# A minibinder on the β-sheet of an IS200/IS605 transposase

A histidine lies among the hydrophobic side chains of a β-sheet in the IS200/IS605 family transposase from Thermoprotei, offering both a ring to pack against and nitrogens for hydrogen bonding. The minibinder considered here covers it with two helices and adds a strand to the edge of the sheet. All structures and binding outcomes described are computed, not measured.

Target sequence: MERASDEYYSTRYAKYYCGYHFVWIPRYRKNILVGSVAERLKELIVQIAELDLGCSVKALQVTSDHVHLFVVCPPRLAPAEIIKHIKGKSARLLMQEFPELRSRVGDGKLWTREYFVSTVGHVSKEMIQRYIEQQRKRGDDNAEEEN

Starting binder: QKKKLLKAYFKLHMERIPVFSKAYKEVKKEMKKEEKEKDKKEKEKLDKKFLKKLMKKWEKDVKKLIKSFKKNGLGLPEDIEVNVELFEDDDDDQ

This is the structural model for those sequences.
Amino acid sequence: MERASDEYYSTRYAKYYCGYHFVWIPRYRKNILVGSVAERLKELIVQIAELDLGCSVKALQVTSDHVHLFVVCPPRLAPAEIIKHIKGKSARLLMQEFPELRSRVGDGKLWTREYFVSTVGHVSKEMIQRYIEQQRKRGDDNAEEEN
Amino acid sequence: QKKKLLKAYFKLHMERIPVFSKAYKEVKKEMKKEEKEKDKKEKEKLDKKFLKKLMKKWEKDVKKLIKSFKKNGLGLPEDIEVNVELFEDDDDDQ
């Protein structure tokens, strides 16, 4: 169950923990994520996070009215990019596979616009944002070496 | 030393999940009283209000969890920070 290298980066980019808790909900807090919808959503989130984005899903909870995702991601991905892709694609695919769901979602939108992101560590949000901006300025594609 | 720290962080992150579930239930209960007789725009504001309350409650409960880890000698740094932030999607995304 332990993936030591997944939560602790010791590359030349500094020692950062890029593990995120993402939380989001259906519009109007509806209890729509049930049965086969919930099971399929779990599969979609894992596939999108791991195959599209190259993240590692460490925990995923889908209840009838919210999603809680704990994921470790490459430092080059901003949290906003990660969750925008997961929320957008999961909603599109889920509604395609469950057309009957459209009558139950508010205004044809599955998710609220809002979500929240949480980290825990000795690296503040400000430091993470500066690190990402520094990487973009360099156009850095450097190979990484880990000890 | 690094392995012990990483194990402590992972354990903390995993324990944050049931702490969230409890906070969620409590805030949901508090917000039920406010949902009656709301139009669509008021319901959207209630979504945001709900998430803000949940964010604050979870952050507070996680800080308590961290204090418990430290009291039990579970190897967390003294300067550990909890960051919980609310974001919104861009309306112009198609």
């Amino acid at each position: 169950m332990e993936r030591a290298s997944d939560e602790y980066y010791s590359t030349r980019y500094a020692k950062y923990y890029c593990g995120y808790h993402f939380v989001w909900i259906p519009r109007y807090r509806k209890n729509i994520l049930v049965g086969s919808v919930a099971e399929r959503l779990k599969e979609l989130i894992v596939q999108i996070a791991e195959l599209d984005l190259g993240c590692s899903v460490k925990a995923l909870q889908v209840t009838s009215d919210h999603v809680h995702l704990f994921v470790v991601c490459p430092p080059r991905l901003a949290p906003a990019e990660i969750i925008k892709h997961i929320k957008g694609k999961s909603a599109r695919l889920l509604m395609q596979e469950f057309p009957e769901l459209r009558s139950r979602v508010g205004d044809g939108k599955l998710w609220t616009r809002e979500y929240f992101v949480s980290t825990v560590g000795h690296v503040s949000k400000e430091m993470i944002q500066r690190y990402i901006e520094q990487q973009r300025k360099r156009g850095d594609d450097n190979a990484e070496e880990e000890n | 030393q690094k392995k012990k720290l990483l194990k402590a962080y992972f354990k903390l992150h995993m324990e944050r999940i049931p702490v969230f579930s409890k906070a969620y239930k409590e805030v949901k209960k508090e917000m039920k009283k406010e949902e009656k007789e709301k139009d669509k725009k008021e319901k959207e504001k209630l979504d945001k209000k709900f998430l803000k309350k949940l964010m604050k409650k979870w952050e507070k409960d996680v800080k308590k969890l961290i204090k418990s880890f430290k009291k039990n000698g579970l190897g967390l740094p003294e300067d550990i920070e909890v960051n919980v932030e609310l974001f919104e999607d861009d309306d112009d995304d198609q």

The histidine is target H21. The binder's first helix crosses it and the neighboring H68 and F70, the second helix covers target I25 and F116, and the strand pairs with target Y115 to G121. Each mutant is made from and compared with the reference, the best design so far, which is initially the starting binder. Mutations always refer to the binder.

## The sheet face and its borders

The first mutant is K48Y+E81Y. Binder K48 rests against target E114, and E81 pairs with target G121 through the backbone. Predicted affinity is much lower. Both tyrosines keep these contacts and Y81 adds target H122, but the binder shifts and its R16 leaves target H21, S118 and V120. The bulky rings may gain peripheral contact at the expense of the center.

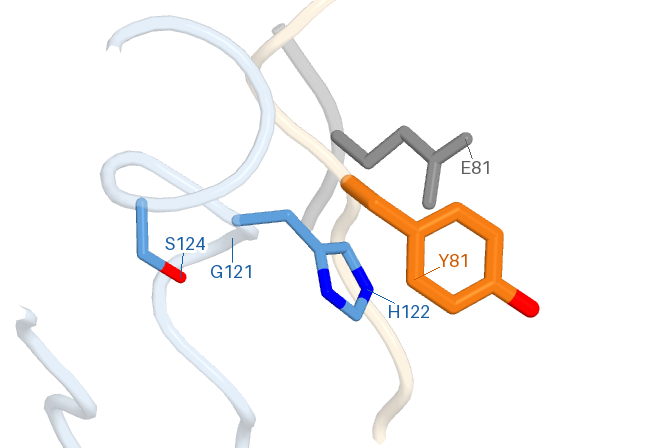
E81Y beside target G121, H122 and S124, with the old side chain gray, the new one orange and target residues blue. Throughout, dashed lines are the polar contacts of just the one model drawn; the description keeps to bonds found in a majority of the models.

In F20W+E85R, the original F20 nestles among target V23, H66, H68 and F116, while E85 pairs with target V117 and touches K125. The combination is computed to be strongly unfavorable. W20 reaches only target H21 and H68 in a shifted pose, and R85 loses K125. The indole may be too large for the pocket, and arginine is a poor neighbor for lysine.

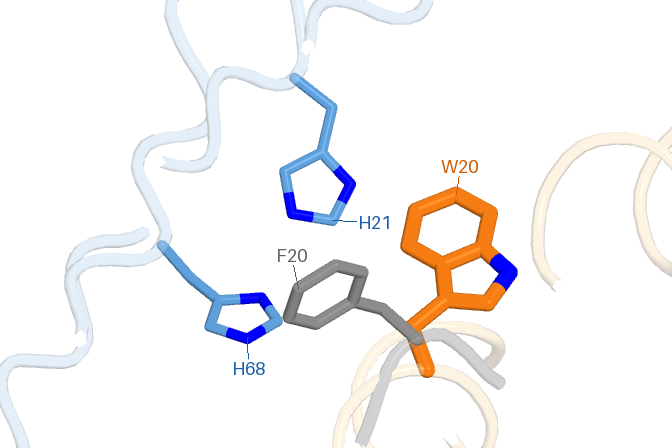
F20W with target H21 and H68, the old binder laid onto the new pose.

K2M+Y24F alters K2, which has no lasting target contact, and Y24, which hydrogen-bonds to the side chain and backbone of target D65. Computed binding goes down sharply. M2 stays clear of the target, and F24 lies against target I25, D65 and H66 as the pose moves. The missing hydroxyl is the likelier cause, although it is not tested alone.

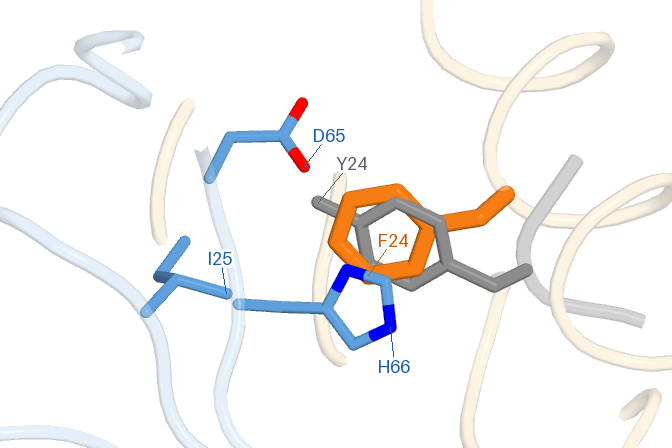
Y24F near target I25, D65 and H66.

L5F+K28N replaces a leucine that grazes target Y17 and a lysine that forms a salt bridge with target D65. The pair is predicted to be highly deleterious. F5 finds no stable partner, N28 hydrogen-bonds to target R29, and the displaced binder loses the bond from its H13 to target H21. The salt bridge may help hold the first helix in register.

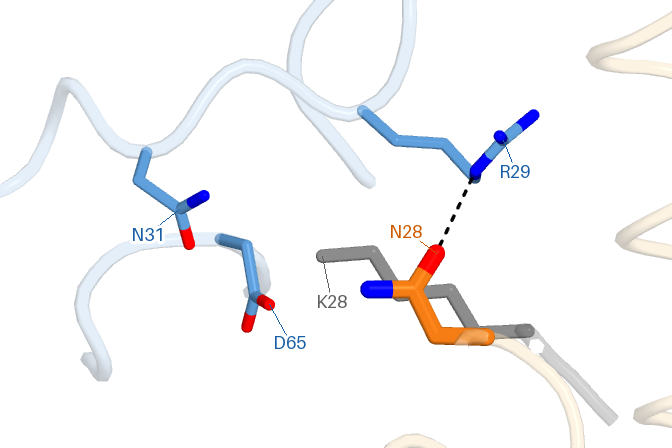
K28N with target R29, N31 and D65.

H13N+I17M lies at the center, where H13 hydrogen-bonds to target H21 and touches F70 and V120, and I17 contacts target Q61 and H68. Predicted affinity increases. N13 bonds to target H21 through both backbone and side chain while retaining F70, and M17 settles against target H21, A59 and H68. A compact amide beside a flexible hydrophobic chain plausibly fits the histidine better, though their contributions cannot be separated. This mutant becomes the reference.

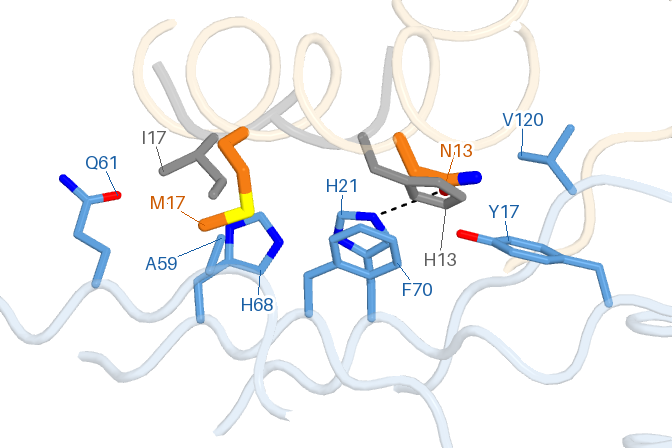
H13N+I17M among target Y17, H21, A59, Q61, H68, F70 and V120.

## The helix flanks and the paired strand

Y9D+L51A+E85D spans the interface: Y9 touches target Y17, L51 covers target I25, E114 and F116, and E85 pairs with target V117 and now touches I128. Predicted affinity decreases greatly. D9 only brushes target V120 and G121, A51 retains just E114, and D85 keeps only the backbone pairing. Loss of hydrophobic cover is a likely reason.

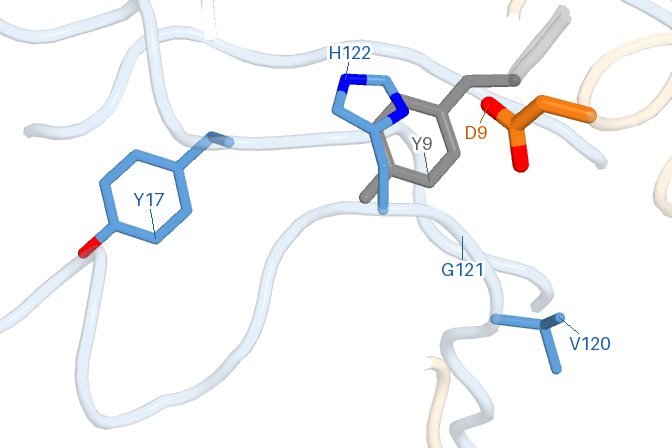
Y9D near target Y17, V120, G121 and H122.

Next comes S21Q+L86F+D89E. S21 hydrogen-bonds to target Q61, L86 skims target E114 to F116, and D89 forms a salt bridge with target K87 while contacting R113 and Y115. The set is predicted to be neutral and is not retained. Q21 gives up its hydrogen bond, F86 meets target E114, and E89 preserves the salt bridge. Small gains and losses may cancel.

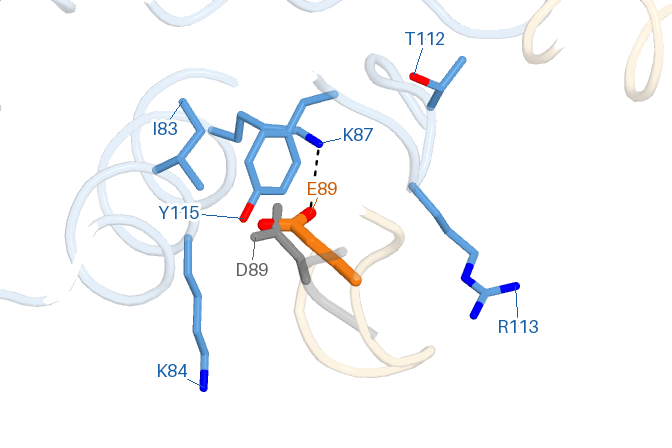
D89E with target I83, K84, K87, T112, R113 and Y115.

N83E+D89E combines the same loop mutation with one at N83, whose backbone bonds to target S118 and T119 and which also touches K125. Computed binding is essentially unchanged, and the reference stands. E83 loses the K125 contact but keeps the backbone bonds, and E89 still reaches target K87. Main-chain pairing probably explains the tolerance at position 83.

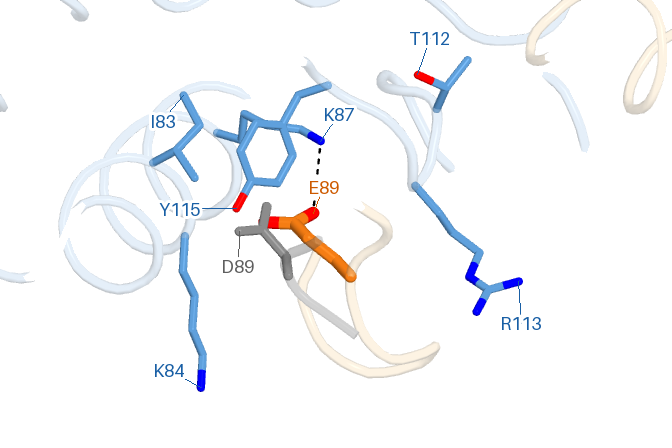
D89E in this double mutant, beside target I83, K84, K87, T112, R113 and Y115.

In E44F+E81L+V84E, the original glutamates form salt bridges, E44 with target R27 and E81 with target K125, while V84 lies on target F116 and S118. The mutant is computed to be very unfavorable. The pose moves, F44 and L81 make no lasting contact, and E84 scarcely reaches the sheet. Removing ion pairs and placing a charge beside an aromatic ring could each contribute.

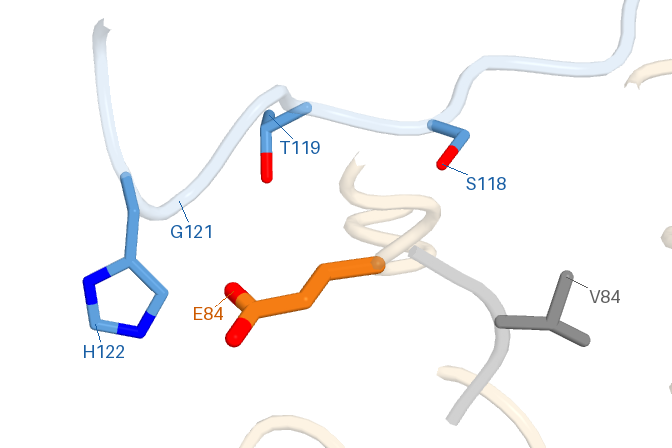
V84E near target S118, T119, G121 and H122, the old binder laid onto the new pose.

L46E+L51F changes a leucine at the fringe of target R29 and the one covering target I25, E114 and F116. Predicted affinity is far lower. Both new residues keep the same partners, while binder K43 and D47 lose backbone-mediated hydrogen bonds with target R29. The rigid ring might disturb the second helix, but the contacts do not clearly explain so large an effect.

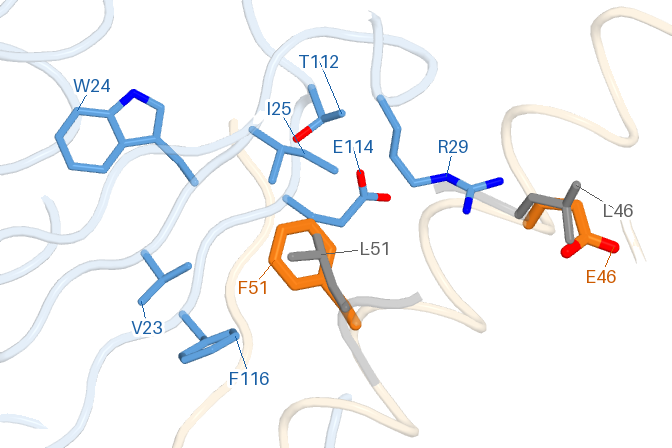
L46E+L51F with target V23, W24, I25, R29, T112, E114 and F116.

M17N+D47I+D90Q involves the central M17, on target H21, A59 and H68, and D90, in glancing contact with target R113. D47 bonds to the backbone of target Y28 and R29 and pairs with the arginine's charge. Computed binding goes down steeply. The binder can no longer be placed reliably, so its contacts are unknown. A polar group at a packing position and a nonpolar one at a hydrogen-bonding position are both plausible causes.

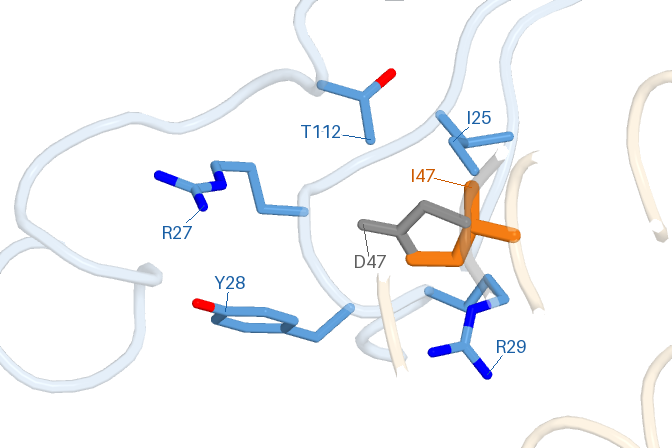
D47I near target I25, R27, Y28, R29 and T112, the mutant laid onto the reference pose.

W58Q+F87V+D89E exchanges W58, which touches target H21, H68, F116 and S118, and F87, which touches target Y115, V117 and Y131, along with the aspartate facing target K87. Predicted affinity stays about the same, and the reference is kept. Q58 retains only target F116, V87 keeps its packing and backbone bond with Y115, and E89 holds the salt bridge. The aromatic rings may matter less than their contacts suggest, unless E89 compensates.

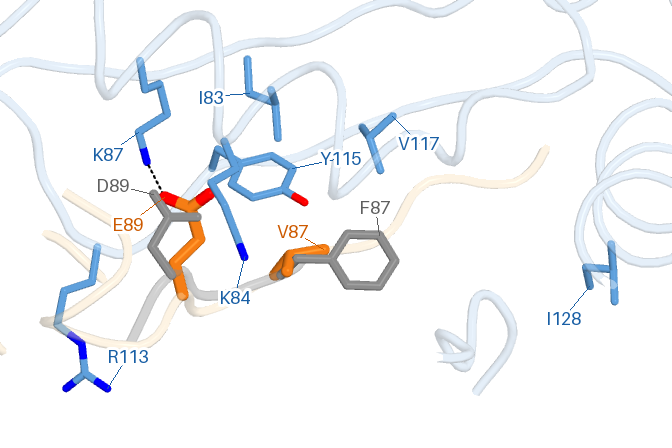
F87V+D89E beside target I83, K84, K87, R113, Y115, V117 and I128.

## The loops around the strand, with helix positions

N13I+D90W replaces the asparagine bonded to target H21 and the aspartate that brushes target R113. It is predicted to be strongly deleterious. W90 finds target K84, but I13 keeps only F70, and binder R16 also loses H21. Unlike histidine or asparagine, isoleucine has no side-chain hydrogen bond to offer, which probably contributes.

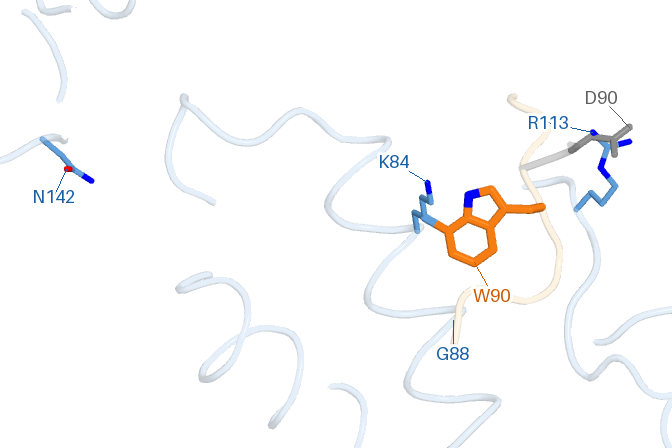
D90W with target K84, G88, R113 and N142.

In K43R+I80F+D89E, the original K43 contacts target Y28 and R29, I80 touches target V120, and D89 pairs with target K87. Computed binding goes up. R43 bonds to the backbone of target Y28, F80 spreads over V120, G121 and H122, and E89 maintains the salt bridge. Since D89E also appears in neutral mutants, the broader ring or the arginine seems the likelier source, though neither is isolated. All three mutations pass into the new reference.

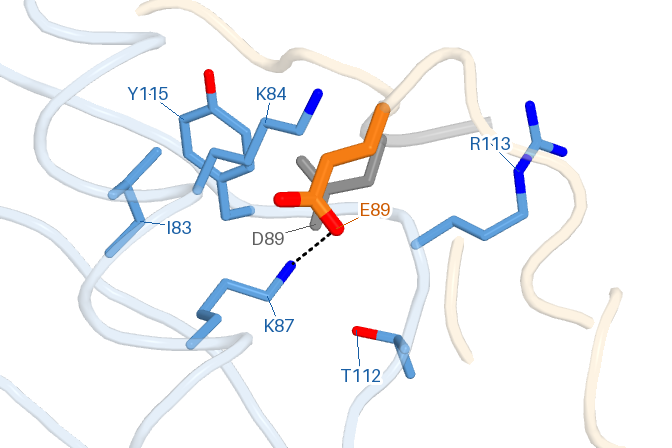
D89E in this triple mutant, among target I83, K84, K87, T112, R113 and Y115.

F50L+F80A+D93N alters F50, which leans on target R29, F80, which covers target V120 to H122, and D93, which has no regular partner. Predicted affinity decreases markedly. L50 still meets R29 and the backbone of N93 bonds to target K109, but A80 hardly reaches G121 and the pose shifts. This supports a packing role for position 80 without proving it.

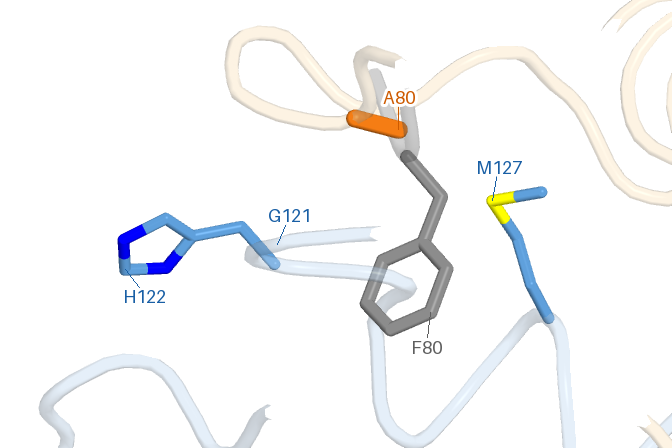
F80A near target G121, H122 and M127, the old binder laid onto the new pose.

F50E+E85Q replaces the ring against target R29 and the glutamate that pairs with target V117 beside K125. The mutant is computed to be highly unfavorable. No dependable pose emerges, so contacts cannot explain the result. Position 50 may need a nonpolar side chain despite the nearby arginine, or position 85 may need both the charge and the reach of glutamate.

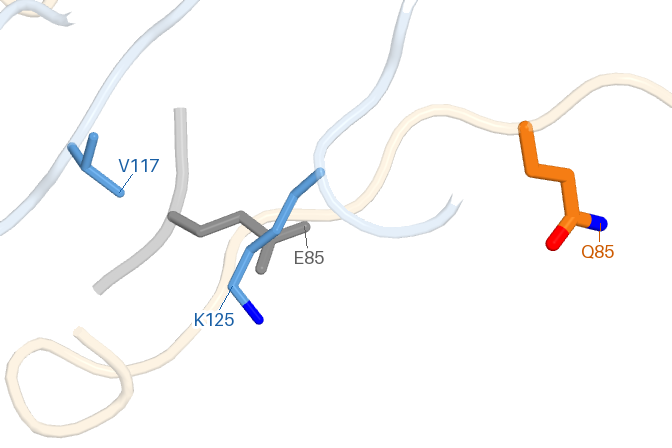
E85Q with target V117 and K125, the mutant laid onto the reference pose.

## The interface as a whole

The best design overall carries H13N+I17M+K43R+I80F+D89E. Its predicted affinity is higher than that of the starting binder, and its interface is modelled with confidence.

Final binder: QKKKLLKAYFKLNMERMPVFSKAYKEVKKEMKKEEKEKDKKEREKLDKKFLKKLMKKWEKDVKKLIKSFKKNGLGLPEDFEVNVELFEEDDDDQ

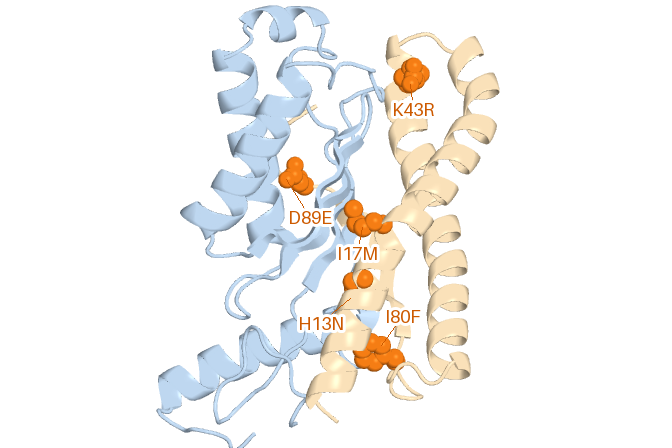
The final complex, with the target pale blue, the binder pale orange and side chains that differ from the start as orange spheres.

Because every mutant combines mutations, preferences at single positions remain inferences. On the first helix, the predictions favor a small hydrogen-bonding residue at 13 facing target H21, a flexible hydrophobic one at 17, and phenylalanine at 20. Binder Y24 and K28 supply a hydroxyl and a positive charge for target D65. On the second helix, they favor R43, E44 and D47 along the target's R27 to R29 loop, followed by phenylalanine at 50 and leucine at 51.

At the sheet edge, the predictions favor intact backbone pairing, an aromatic ring at 80 over target V120 to H122, a nonpolar residue at 84, glutamate at 85, and either acid at 89 for target K87. Binder positions 21, 58, 83, 86 and 87 tolerate the substitutions tried. The changes they disfavor are enlarging positions 20 and 51, shrinking or adding charge to the nonpolar contacts at 9, 50, 51, 80 and 84, and removing the polar partners of target H21, R29 and D65.